User: An arginine juts from a helix of the Z-binding domain of rat double-stranded RNA-specific adenosine deaminase, one turn from a tyrosine. What does this site want from an antibody Fv?
Target: LSISQNPEQKVLNRLEELGEGKATTAYALARELRTPKKDINRILYSLERKGKLHRGVGKPPLWSLVP
Starting design: VH: EVQLVESGGGLVQPGGSLRLSCAASGFTFSDYEMNWVRQAPGKGLEWVGEILNNGRSDTTHYAESVKGRFTISRDDSKNSLYLQMNSLKTEDTAVYYCAREGLYVGGVYYPPPTGGPWGQGTTVTVSS VL: DIVMTQTPLSLSVTPGQPASISCKSSQSLSSGGDPVELNWVLQKPGQSPQRLIYEASKRVSGVPDRFSGSGSGTDFTLKISRVEAEDVGVYYCMQQDPQITFGQGTKLEIK

Model: The structures and binding effects here, however plausible, are computed rather than measured. Numbering runs sequentially along each chain; binder residues are marked VH or VL, and unmarked ones are the target's. Each variant is made from and compared with the baseline, the best design so far.

User: Identify the impact of VL D34N on binding strength.

Model: Predicted binding strength decreases. In CDR-L1, VL D34 lies against K37 and P60 and hydrogen-bonds to N41. Asparagine keeps the shape but drops the charge, which may matter beside a lysine, though its placement is uncertain.

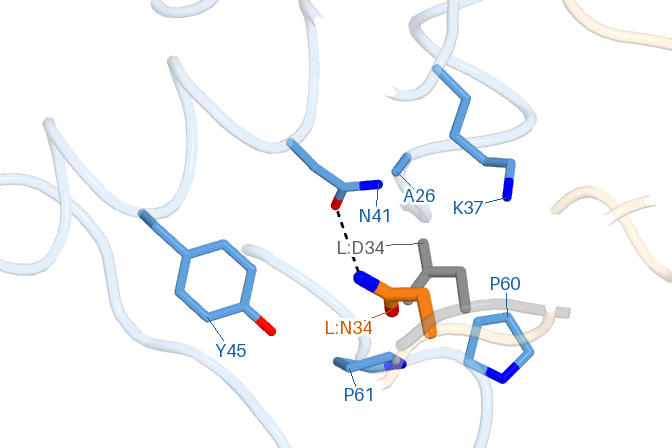
VL D34N near target K37, N41 and P60, with the old side chain gray, the new one orange and target residues blue. Throughout, dashed lines are the polar contacts of just the one model drawn; the discussion ignores those that don't recur across predictions.

User: Does VH Y109M with VL S30L, D97Y and P98T make this a weaker binder?

Model: Yes, it is predicted to be weaker. In the baseline, VH Y109 rests on Y27, VL S30 grazes K38, and VL D97 and P98 in CDR-L3 cover R34 through K37. The replacements cannot be placed reliably, and none can be blamed individually.

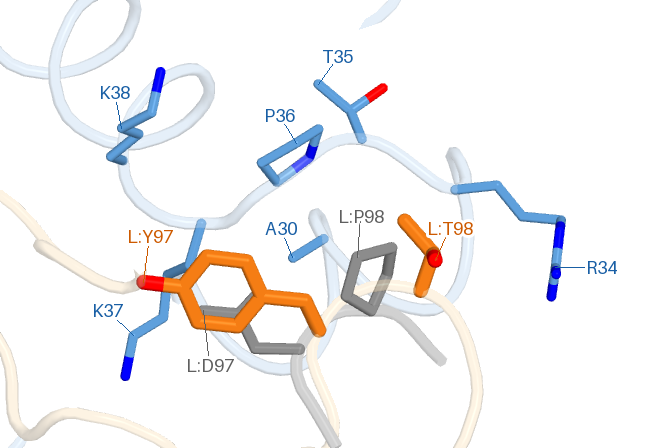
VL D97Y and P98T beside target R34, T35, P36 and K37.

User: Do VH E50D and G107N with VL S31Q and D34E reduce binding?

Model: No, predicted binding holds, and the baseline stays. The shorter VH D50 keeps the R31 salt bridge and adds one to R34, while VH N107 adds packing on L18 and T24. VL Q31 shifts from K37 toward K38, and VL E34 hydrogen-bonds to the A26 backbone instead of N41. Both acids keep their charge, which may explain the tolerance.

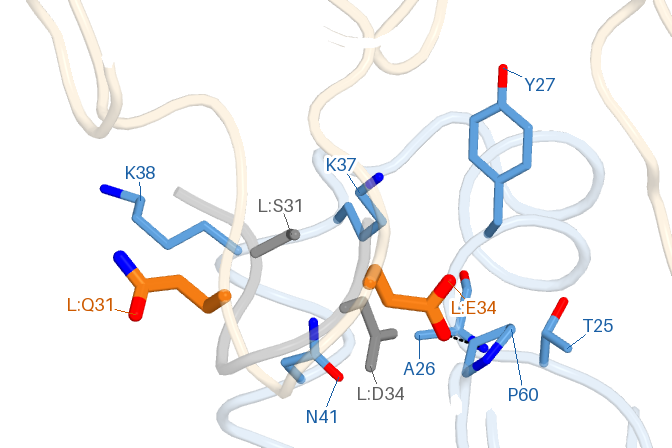
VL D34E and S31Q with target A26, K37, K38 and N41.

User: What's the binding outcome of VH P112G?

Model: Probably a reduction, as modelled. VH P112 in CDR-H3 has no stable target contact and the glycine's position is uncertain, so contacts don't explain it. Proline may stiffen the loop usefully.

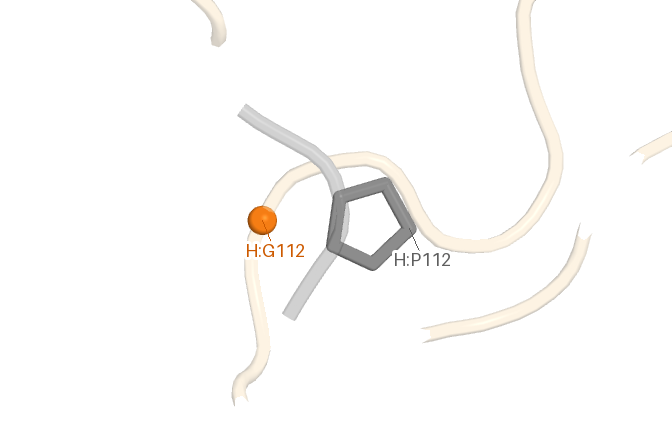
VH P112G, with the old binder laid onto the new pose and no target residue close enough to draw.

User: Identify the impact of VH G107L with VL Q96V.

Model: Computed binding strength decreases. The VH G107 backbone hydrogen-bonds to T24, and VL Q96 to Y27. Neither replacement has a dependable pose. Valine's side chain cannot hydrogen-bond and leucine restricts a backbone more than glycine, so either could contribute.

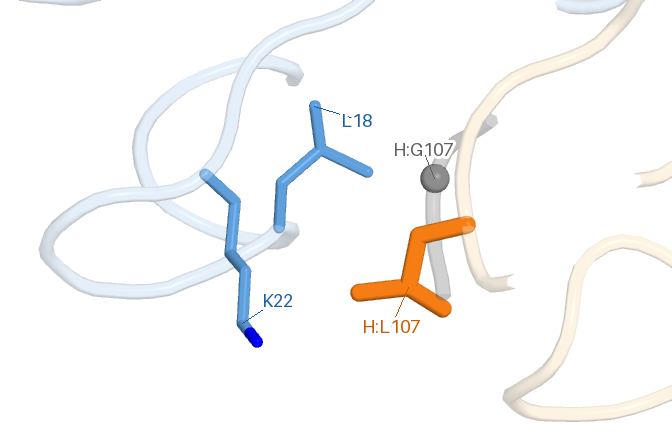
VH G107L near target L18 and K22.

User: Does VL E37F make this a weaker binder?

Model: No, predicted binding is about unchanged, and the mutation is not kept. VL E37 touches Y27 and forms a salt bridge with K37. An aromatic ring might offset the lost charge by packing, but the structure is too uncertain to tell.

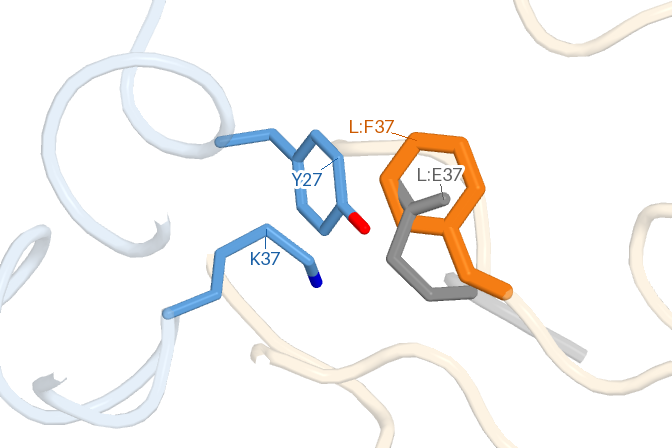
VL E37F with target Y27 and K37.

User: Do VL D34G and P98T reduce binding?

Model: Yes, they are predicted to. Glycine removes the side chain that meets K37, N41 and P60, and threonine replaces the ring lying along R34, T35 and P36. The new arrangement is unclear, though the result fits a role for the acid at VL 34.

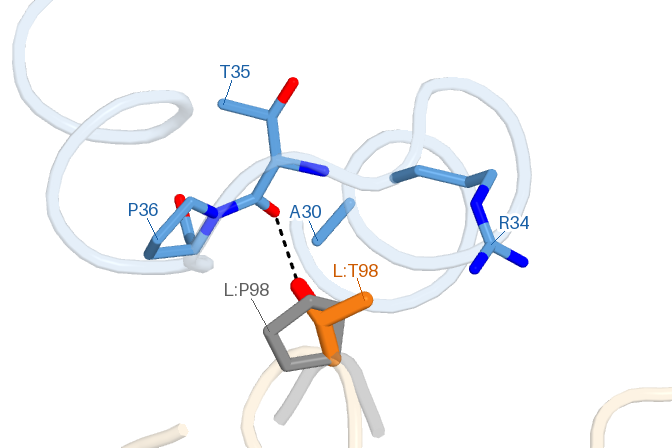
VL P98T beside target A30, R34, T35 and P36.

User: What's the binding outcome of VL S28E?

Model: A predicted reduction. VL S28 in CDR-L1 only brushes K38. An acid near a lysine sounds attractive, but the glutamate has no reliable placement, and the contacts leave the loss unexplained.

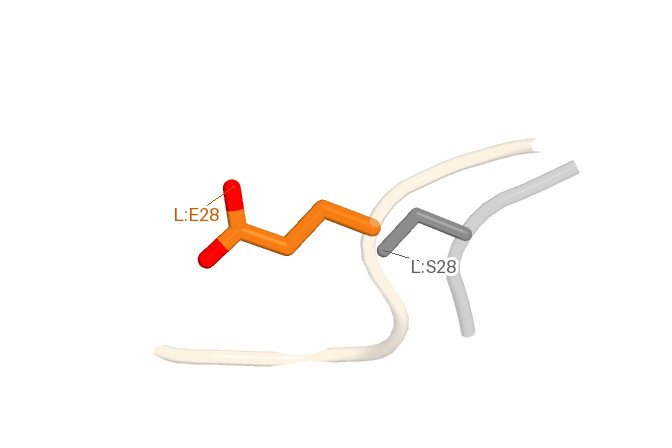
VL S28E, with no target residue close enough to draw.

User: Identify the impact of VH Y104K with VL Q96N.

Model: Predicted binding strength increases greatly, and this becomes the baseline. VH K104 gives up the tyrosine's contacts with A28 and E32. The shorter VL N96 hydrogen-bonds to R31 instead of Y27, which now bonds to VH E33. VH E50 gains a salt bridge to R34, while VH G107 loses its bond to T24. A better polar network around Y27 and R31 may be responsible, but neither mutation is tested alone.

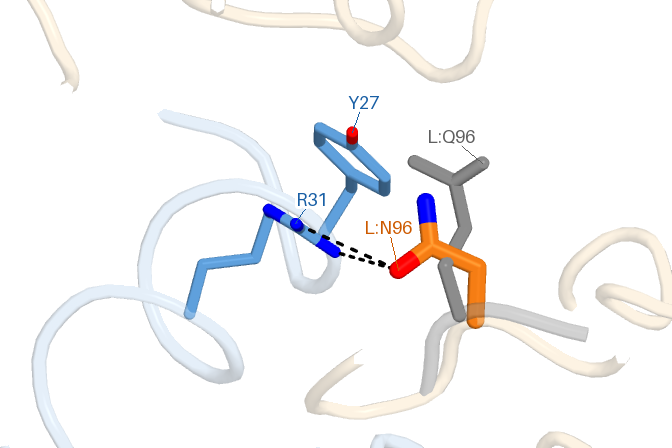
VL Q96N with target Y27 and R31.

User: Does VH E33W make this a weaker binder?

Model: No, a stronger one by prediction, and it is carried forward. In CDR-H1, the glutamate hydrogen-bonds to Y27 and pairs with R31; tryptophan instead spreads across Y27, A28, R31 and E32. VH L52 gains packing on R31 and E32, although VH E50 and H61 lose their polar links to R34. Covering this helix face with a broad ring apparently outweighs those polar bonds.

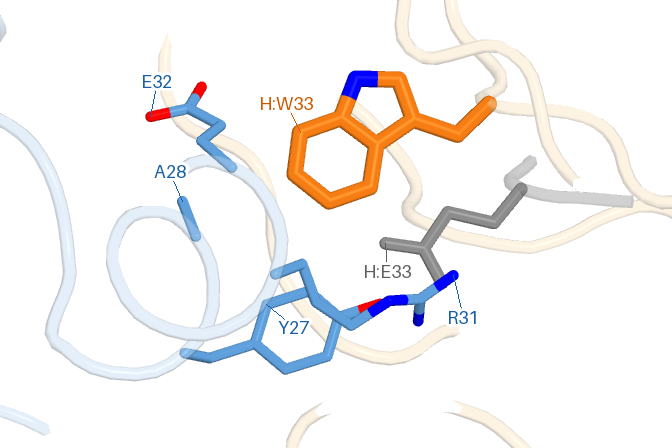
VH E33W against target Y27, A28, R31 and E32.

User: Do VL S31Q and N96W reduce binding?

Model: Yes, slightly, in the prediction. VL Q31 still touches K37 but loses the backbone hydrogen bond to N41. VL W96 trades the bond to R31 for packing on Y27. The added bulk seems not quite to repay the lost hydrogen bonds.

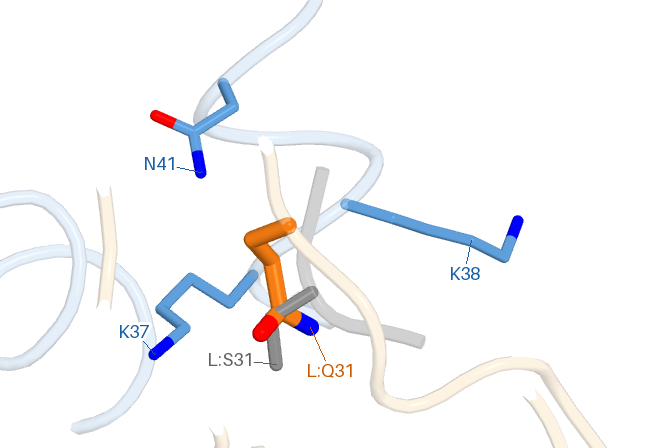
VL S31Q near target K37, K38 and N41.

User: What's the binding outcome of VH N54K, G102I and T114P with VL N96Q?

Model: A computed reduction. VH K54 loses the asparagine's contacts with R14 and E32, and VH I102 loses the glycine's backbone bond to Y27. VL Q96 bonds to Y27 rather than R31, while VH 114 makes no lasting contact either way. VH W33 also slips off Y27 and E32, suggesting a disturbed fit along the helix.

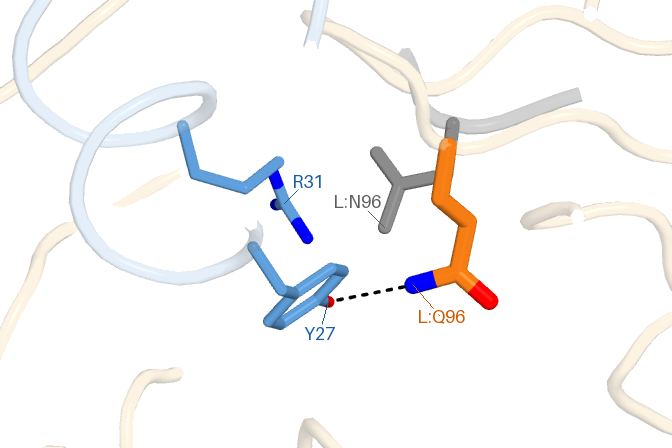
VL N96Q with target Y27 and R31.

User: Identify the impact of VH R56S and G106N with VL G33P and P98S.

Model: Predicted binding strength increases, and all four join the baseline. Neither VH position holds the target before or after. VL P33 just reaches Y45, and VL S98 covers R34, T35 and P36 as proline does. VL D34 and D97 even lose some packing, so contacts don't explain the gain. Replacing glycines might steady the loops.

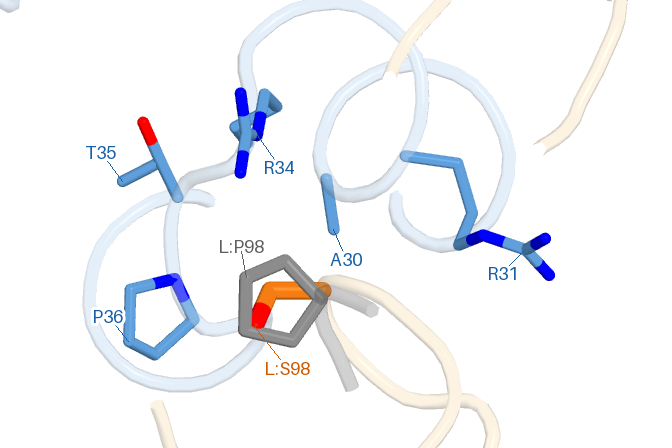
VL P98S beside target R34, T35 and P36.

User: Does reverting with VL S98P make this a weaker binder?

Model: No, modelled binding is essentially unchanged, and serine stays. Proline covers the same stretch and adds a backbone hydrogen bond to R31, while VL D34 loses its bond to N41. This suggests the preceding gain owes little to the serine.

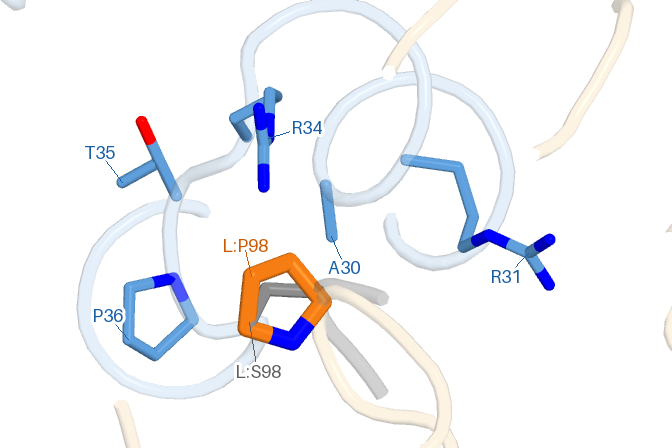
VL S98P beside target R31, R34, T35 and P36.

User: Do VH E101N and Y109N with VL D34I and E37Y reduce binding?

Model: Yes, predicted binding falls sharply. In the baseline, VH E101 bonds to Y27 and pairs with R31, VH Y109 makes a backbone bond to T25, VL D34 bonds to N41, and VL E37 pairs with K37. No trustworthy pose emerges. Stripping three acids from a binder facing a basic surface is a plausible cause, although VL E37F alone is tolerated in the starting design.

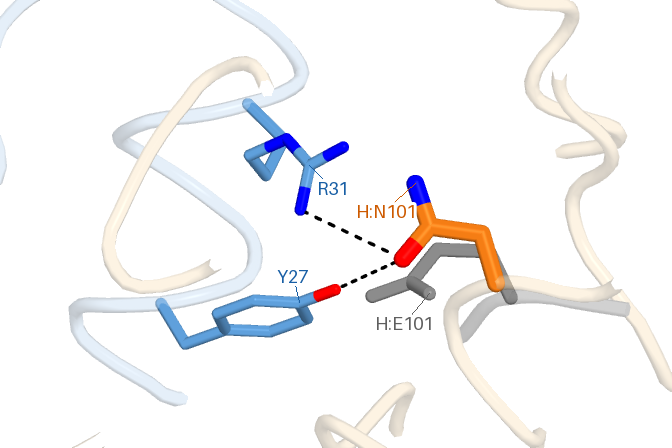
VH E101N with target Y27 and R31.

User: What's the binding outcome of VH W33M, N54Y and V108M with VL S98W?

Model: A large predicted reduction. VH M33 keeps Y27 and R31 but loses A28 and E32, and VH L52 comes off the helix. VH M108 exchanges L62 for A23. VH Y54 gains a hydrogen bond to E32 and VL W98 reaches A30, but these additions apparently cannot make up for the packing lost.

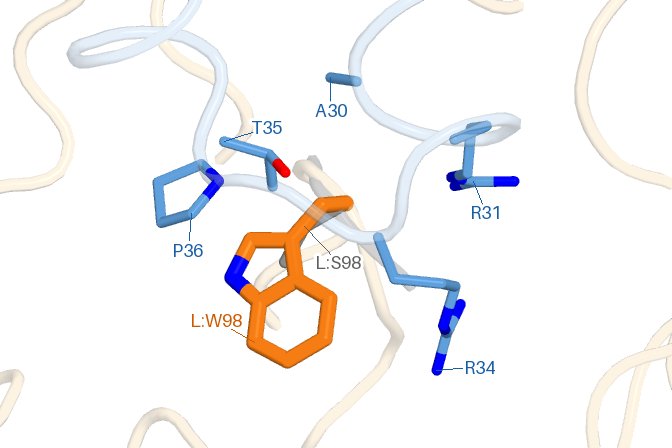
VL S98W beside target A30, R34, T35 and P36.

User: Identify the impact of VH W33V, G102F and G107V with VL E37Q.

Model: Expected binding strength decreases greatly. With the new residues' positions unresolved, the reasons are inferences. Valine is probably too small to span the helix as VH W33 does, phenylalanine may crowd the spot where VH G102 bonds to Y27, and VL Q37 cannot form a salt bridge with K37. VH G107 only skims A23 beforehand.

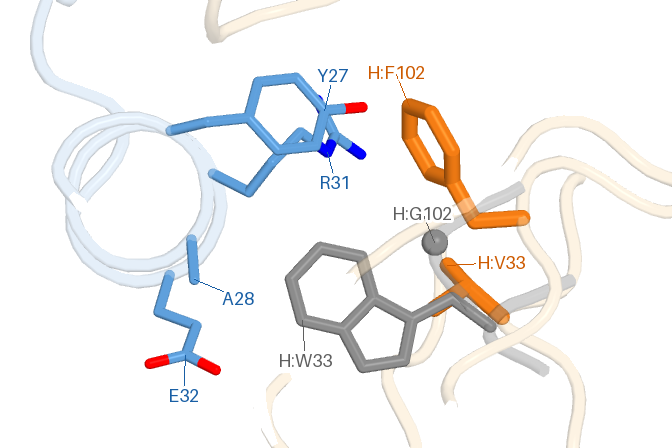
VH W33V and G102F with target Y27, A28, R31 and E32.

User: Which design is best overall?

Model: The one carrying VH E33W, R56S, Y104K and G106N with VL G33P, Q96N and P98S. It is predicted to bind far better than the start, with a confidently modelled interface.
Its sequence: VH: EVQLVESGGGLVQPGGSLRLSCAASGFTFSDYWMNWVRQAPGKGLEWVGEILNNGSSDTTHYAESVKGRFTISRDDSKNSLYLQMNSLKTEDTAVYYCAREGLKVNGVYYPPPTGGPWGQGTTVTVSS VL: DIVMTQTPLSLSVTPGQPASISCKSSQSLSSGPDPVELNWVLQKPGQSPQRLIYEASKRVSGVPDRFSGSGSGTDFTLKISRVEAEDVGVYYCMQNDSQITFGQGTKLEIK

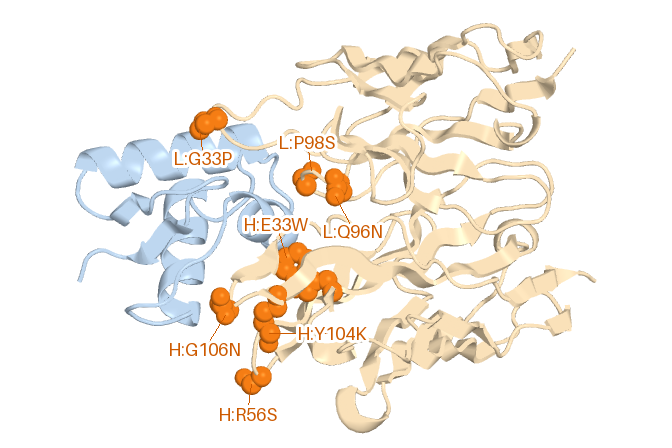
The whole final complex, with the target pale blue, the binder pale orange and side chains that differ from the start as orange spheres.

User: So what does this target want from a binder?

Model: The predictions favor broad packing over the helix face of Y27, A28, R31 and E32, with acids alongside. Tryptophan at VH 33 has the most direct support, and VH L52 packs beside it. VH E50 and E101 pair with R31, while VH G102 offers its backbone to Y27. Asparagine at VL 96 looks preferable to glutamine or tryptophan, though it never changes alone.

Around K37 and N41, they favor small or acidic polar residues at VL 31, 34 and 97. Serine and proline serve equally at VL 98 against R34 to P36, and VL 37 can tolerate phenylalanine.

They disfavor neutralizing VL D34, adding an acid at VL 28 and, probably, replacing VH P112 with glycine. Shrinking VH W33, enlarging VH G102 and removing several acids together also look best avoided, although that evidence comes only from combined mutations.